Binder variants against dynein light chain

The target was dynein light chain from leotiomyceta: MADKSPETPLAREKLQGRVTTSHPKTPSLGNDAHTKINPRYTKAMPTSNKFATAQIKSADMTDDMQQESIEVAQEAMAKFTVEKDIAQHIKRTFDERKGPTWHCIVGRNFGSFVTHETKHFIYFYLGHCAILLFKTQ

The starting minibinder was: EFFLRSPDGIRAREESDGSVVFVNADGETIRLSPEVLRFEDPSDYREFRSILRNASRIDAVAVVEDKDGDRILVIYYRDASGENRFFEARLR

A model of the two together, with the target as the first chain:
Amino acid sequence: MADKSPETPLAREKLQGRVTTSHPKTPSLGNDAHTKINPRYTKAMPTSNKFATAQIKSADMTDDMQQESIEVAQEAMAKFTVEKDIAQHIKRTFDERKGPTWHCIVGRNFGSFVTHETKHFIYFYLGHCAILLFKTQ
Amino acid sequence: EFFLRSPDGIRAREESDGSVVFVNADGETIRLSPEVLRFEDPSDYREFRSILRNASRIDAVAVVEDKDGDRILVIYYRDASGENRFFEARLR
């Protein structure tokens, strides 16, 4: 068993391995819940930049690190299409640059309850991805 | 949909109806009802319950919707020895 607790992407791999269809998923069932899933915190936006995609929903993180989180996520999304690979890239980049242990969750949408080191938490949308990045001891 | 955060750990308790309630140090709670806690794989349900009984600390709980609309339960936790662990399970 090679599972090293928070660094392992195994749970995300199971997700992505189940998504094998090459056809676009059609949201014709009326579960297009984008409007229903827009709570008040989804309206936070970067102040002066029209990043087509970055919307910070919640942060406890320095401004410089917030910007770095977005830049690394942009790099990951340029290199990878599978959500688990995006999350793994972001997590590994932050572990290397800032020290362990970082955790990253990427999905279209999610609800979460998180603990984190103070000043080491960000939750943002980039394109169609919701990205949660945080550090624990 | 829920989103809460805390600098301190999250504790979990099971209720008699099968719900699981996660509580932070500030007393804020997230309740996952039995209807949410329907696992596609029974072994994931057993592992989830083992985590609830044995984890020394829970650092994150998330219900994630992927691009295909599937819902995934994700838990970052510390096991009984204090080691960081990751769990995920597909929900029906």

All structures and binding outcomes here came from computation, not from experiments.

1. When p.Ala62Ile was put into the binder, predicted affinity for the target rose. On the binder's fourth strand, Ala62 had rested against only target Ser112. Isoleucine kept that contact and, in a shifted pose, also reached target Ile105, Phe110, Val114, Leu132 and Phe134. The branched side chain probably filled a hydrophobic hollow that a methyl group had left mostly empty. This variant became the parent sequence.

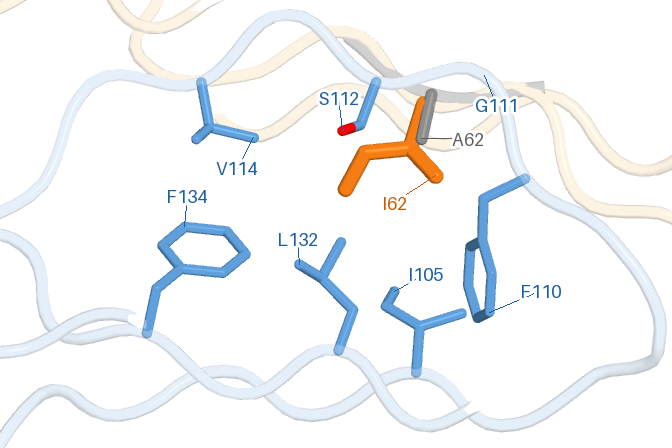
The p.Ala62Ile site, with the old side chain in gray, the new one in orange and target residues, including Ile105, Phe110 and Leu132, in blue. The close-ups each come from a single predicted structure, whose polar contacts are dashed; some don't hold up in repeat predictions, and the text doesn't count them.

2. Once p.Glu28Lys/p.Ile30Tyr was introduced, the binder was predicted to be neither tighter nor weaker. Both positions lay on its third strand. Lys28 leaned on target Phe113, which glutamate had only grazed. Tyr30 kept isoleucine's contact with that ring, added target Gly111 and Ser112, and hydrogen-bonded to the Gly111 backbone. The extra contacts brought no evident benefit, and the parent sequence stayed as it was.

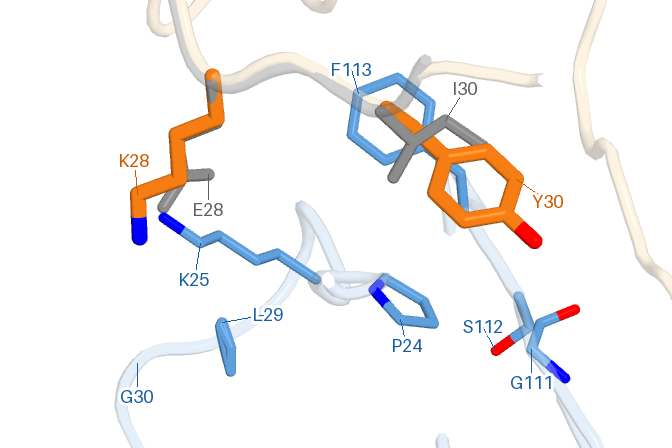
The p.Glu28Lys/p.Ile30Tyr sites with target residues including Gly111, Ser112 and Phe113.

3. Once p.Arg31Val/p.Glu65Tyr was made, the modelled interaction with the target was undermined. Binder Arg31, on the third strand, had no stable partner, and valine only brushed target Arg18. On the fourth strand, Tyr65 retained the backbone hydrogen bonds to target Arg108 and Asn109. The pose moved, however, and binder Ile62 lost target Leu132. That may have mattered, but neither mutation could be blamed alone, and both were dropped.

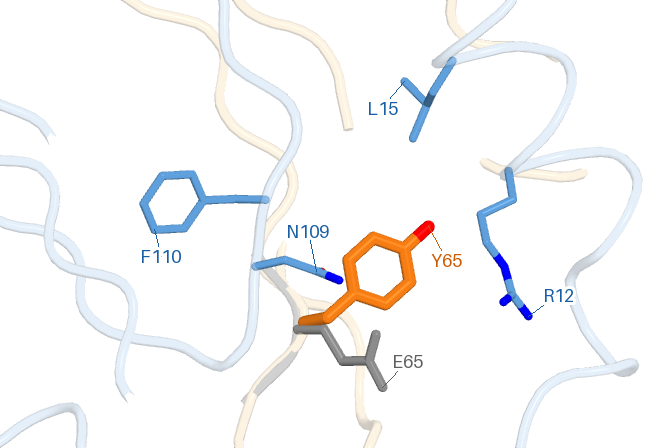
The p.Glu65Tyr site with target Arg12, Leu15, Asn109 and Phe110.

4. Computed affinity following p.Ala60Ser turned out lower. Like alanine, serine at this fourth-strand position sat against target Val114 and Phe134, but elsewhere binder Ile62 lost target Phe110 and binder Val74 lost target Ile105. A hydroxyl is costly to bury without a hydrogen-bond partner, which plausibly made it a poor match for these nonpolar neighbours. Alanine was kept.

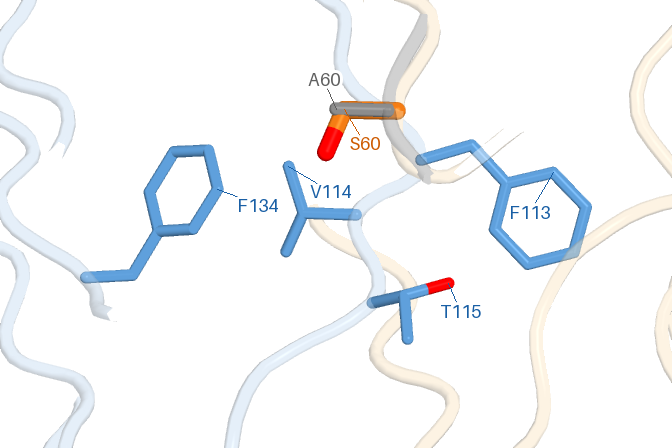
The p.Ala60Ser site with target Phe113, Val114, Thr115 and Phe134.

5. When p.Arg57Tyr went into the binder, predicted affinity fell. Both arginine and tyrosine at this fourth-strand position made only glancing contact with target Thr115, so the local contacts did not explain the result. An indirect effect was possible, since the shifted pose separated binder Ile62 from target Phe134. The mutation was not carried forward.

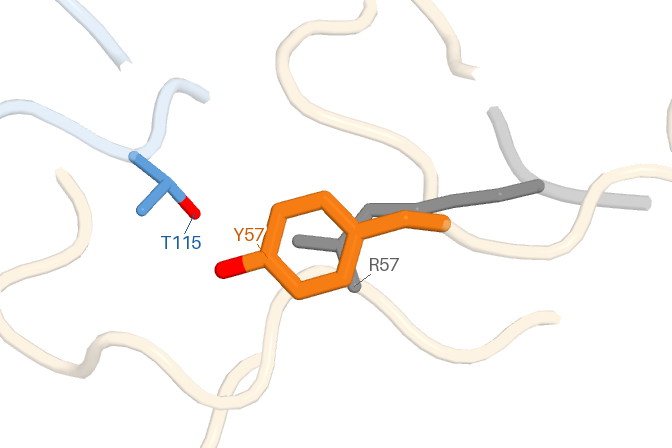
The p.Arg57Tyr site with target Thr115.

6. Once p.Phe2Asp was introduced, the design became a weaker binder in the prediction. Phe2, in the binder's N-terminal loop, had lain against target Ser112 and Phe113, whereas aspartate found no lasting contact. A short, charged side chain presumably preferred water to the surface that the aromatic ring had covered. The parent sequence kept Phe2.

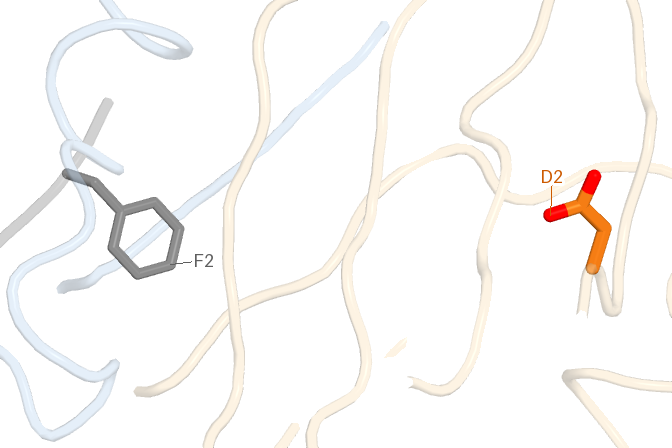
The p.Phe2Asp site, with no target residue near enough to be drawn.

7. Once p.Lys67Gln/p.Asn84Leu was made, the predicted interaction was strengthened. In a binder loop, Lys67 had touched target Glu83 and Arg108 and hydrogen-bonded to Glu83 through its backbone. Glutamine gave up Arg108, kept the Glu83 contacts and added hydrogen bonds to the backbone of target Thr81 and Glu83, a role suited to an amide that can both donate and accept. On the sixth strand, Leu84 settled against target Thr101, whereas asparagine had only skimmed target Gln137. Either change could have helped, and both entered the parent sequence.

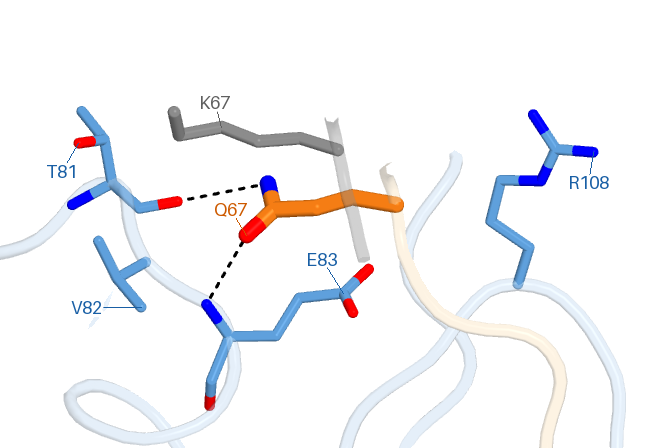
The p.Lys67Gln site with target Thr81, Val82, Glu83 and Arg108.

8. Predicted affinity following p.Glu28Asp/p.Ile62Phe turned out far lower. Binder residue 28 stayed at the fringe of the interface. Phe62 occupied much the same hollow as isoleucine, trading target Phe110 for Val114, but binder Ala60 and Tyr76 both lost target Phe134. The rigid ring may have been too bulky to let its neighbours seat, although this step did not separate the mutations. Neither was kept.

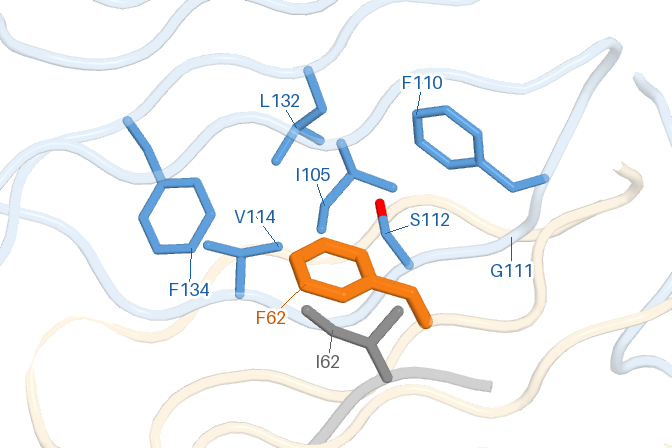
The p.Ile62Phe site with target residues including Ile105, Val114, Leu132 and Phe134.

9. When p.Tyr76His/p.Arg78Gln was put into the binder's fifth strand, computed affinity fell sharply. Tyr76 had covered target His103, Ile105 and Phe134; histidine gained a hydrogen bond to His103 but lost the other partners. Gln78 lost arginine's faint contact with target Thr136 and Gln137. Farther away, the salt bridge from binder Glu65 to target Arg108 also disappeared. Reduced hydrophobic coverage was a likely contributor, though not an isolated one, and the parent sequence stood.

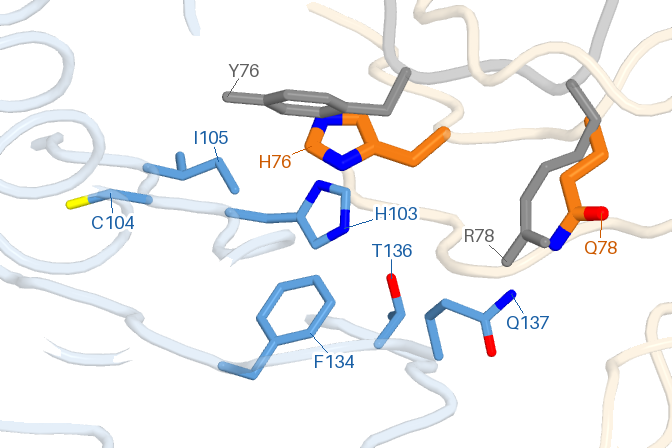
The p.Tyr76His/p.Arg78Gln sites with target residues including His103, Ile105, Phe134 and Gln137.

10. Once p.Ala60Ser was introduced into the current parent sequence, the binder was predicted to be far weaker. Ala60 had nestled against target Val114 and Phe134, but the serine variant could not be placed reliably, so its contacts could not be read. The outcome agreed in direction with step 4 and again suggested that this spot disfavored a polar group. Alanine stayed.

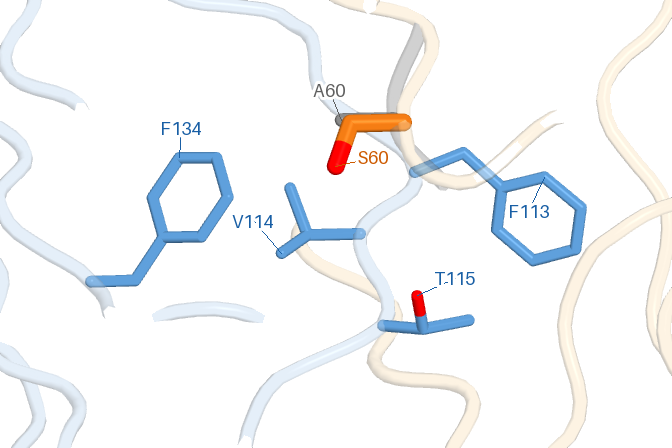
The p.Ala60Ser variant laid onto the parent's pose, with target Phe113, Val114, Thr115 and Phe134.

11. Once p.Glu65Ala was made, the modelled interaction was severely undermined. In this parent sequence, binder Glu65 had paired with the backbone of target Arg108 and Asn109, while its side chain formed a salt bridge with the former and a hydrogen bond with the latter. Alanine scarcely reached either residue. Because the backbone bonds vanished too, the longer side chain probably helped hold this part of the strand in place. Glutamate was retained.

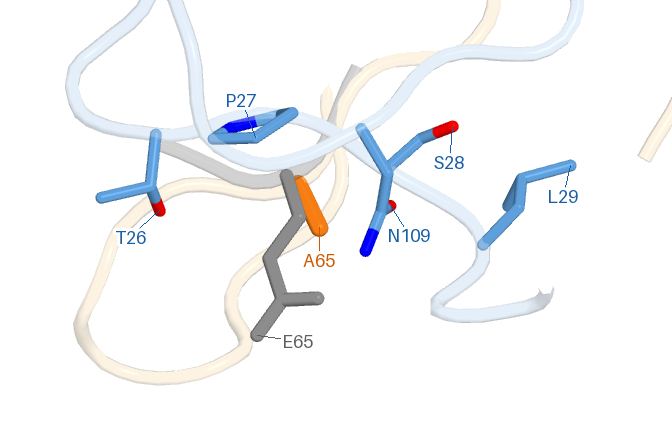
The p.Glu65Ala site with target Thr26, Pro27, Ser28, Leu29 and Asn109.

12. Computed affinity following p.Val64Tyr turned out far higher. Valine on the binder's fourth strand had touched target Ile105 and Phe110, and tyrosine kept both while extending to target Gly107. Glycine leaves the backbone exposed, which may have offered the ring a flat resting place. As the pose adjusted, binder Glu1 gained target Phe110 and Tyr123 and binder Gln67 gained target Val82, although binder Glu65 lost its backbone bond to target Asn109. This variant became the parent sequence.

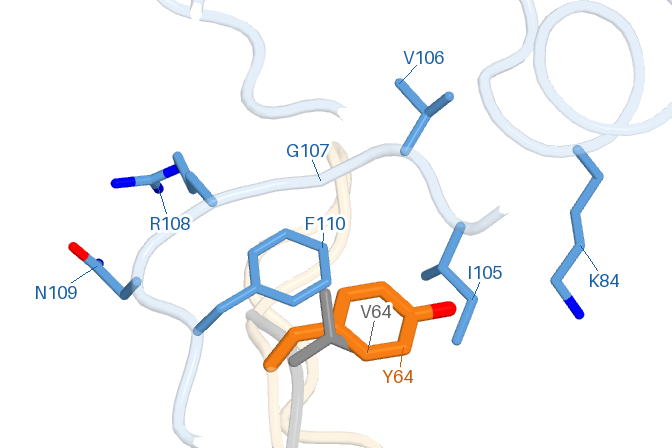
The p.Val64Tyr site with target residues including Ile105, Gly107 and Phe110.

13. When p.Glu28Tyr was put into the binder, predicted affinity held. Glutamate had only grazed target Leu29 and Phe113, while tyrosine lay against Phe113. Meanwhile, binder Phe3 lost target Phe121, and a backbone hydrogen bond to target Thr115 passed from binder Ser6 to binder Asp8. Gains and losses may have cancelled, or the position may simply have mattered little. The mutation was not adopted.

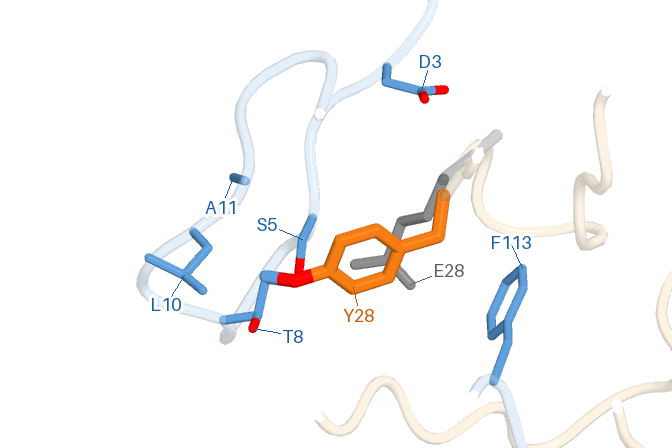
The p.Glu28Tyr site with target residues including Leu10, Ala11 and Phe113.

14. Once p.Asp26Pro/p.Gln67Arg was introduced, the design was expected to bind more weakly. Binder loop position 26 had no consistent target contact before or after. Arg67 preserved most of glutamine's interactions but lost the hydrogen bond to the target Glu83 backbone and the contact with target Val82. Arginine may have fitted less neatly, or proline may have strained its own loop. Both mutations were left behind.

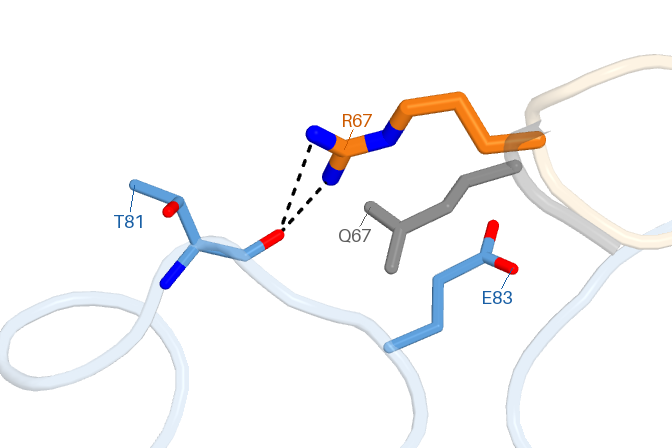
The p.Gln67Arg site with target Thr81 and Glu83.

15. Once p.Glu28Asp was made alone, the predicted interaction remained about as in the parent sequence. Aspartate lay against target Phe113, while binder Ser6 lost its backbone hydrogen bond to target Thr115. Together with steps 2 and 13, this suggested a tolerant position. It also pointed to p.Ile62Phe as the likelier cause of the loss in step 8, although the background differed. Glu28 stayed.

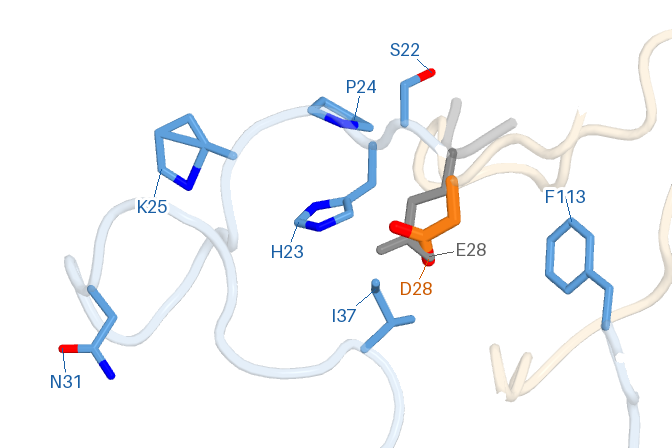
The p.Glu28Asp site with target residues including Lys25, Asn31 and Phe113.

16. Predicted affinity following p.Phe22Trp/p.Arg78His turned out much lower. On the binder's second strand, Trp22 met target Phe113 as phenylalanine had. His78, however, lost arginine's hydrogen bond to the backbone of target Gln137 and found no replacement. Shortening residue 78 had also accompanied a large loss in step 9, so arginine's reach may have mattered, but it was never changed alone and the bulkier indole could have contributed. Neither mutation was kept.

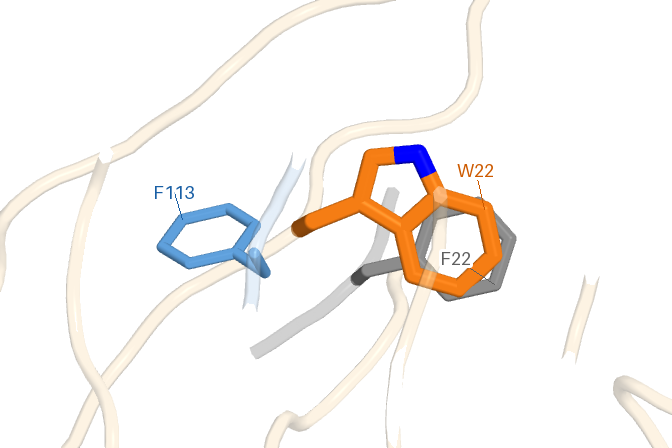
The p.Phe22Trp site with target Phe113.

17. When p.Arg5Tyr was put into the binder, computed affinity fell. Arg5, in the N-terminal loop, had formed a salt bridge with target Asp60, while tyrosine had no persistent partner. Binder Glu1 also came away from target Phe110 and Tyr123. The charge pair probably helped tether this loop, which a neutral ring could not do in the same way. Arginine was retained.

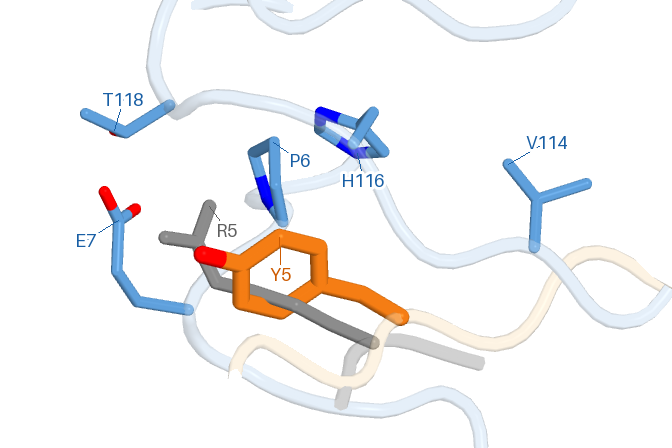
The p.Arg5Tyr site with target residues including Val114, His116 and Thr118.

The best variant overall came from step 12 and carried p.Ala62Ile/p.Val64Tyr/p.Lys67Gln/p.Asn84Leu. It had a confidently modelled interface and ranked far above the start in predicted binding.

Its sequence was: EFFLRSPDGIRAREESDGSVVFVNADGETIRLSPEVLRFEDPSDYREFRSILRNASRIDAVIVYEDQDGDRILVIYYRDASGELRFFEARLR

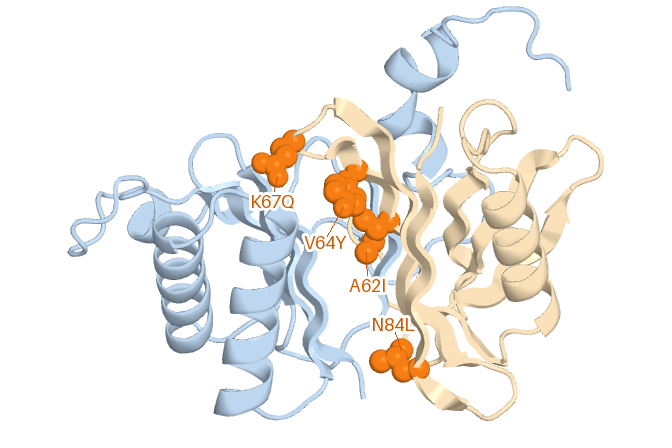
The whole final complex, with the target in pale blue, the binder in pale orange and the side chains that differ from the start as orange spheres.

The predictions favored a binder whose fourth strand paired with the target backbone through residues 59, 61, 63 and 65, with the intervening side chains matched to a largely hydrophobic surface. That meant small, nonpolar Ala60 against target Val114 and Phe134, branched Ile62 in the hollow around target Ile105 and Leu132, and aromatic Tyr64 over target Gly107 and Phe110.

Around that core, they favored complementary charges, with binder Glu65 facing target Arg108 and binder Arg5 facing target Asp60, and phenylalanine over aspartate at binder position 2. Support for the binder's amide at 67, leucine at 84, aromatic rings at 22 and 76 and long arginine at 78 was less certain, because it came only from paired mutations.

The models disfavored a hydroxyl at binder position 60, removal of either of those charges and, probably, a bulky ring at 62. Binder position 28 accepted several side chains, but extra contact with target Phe113 there brought no predicted gain.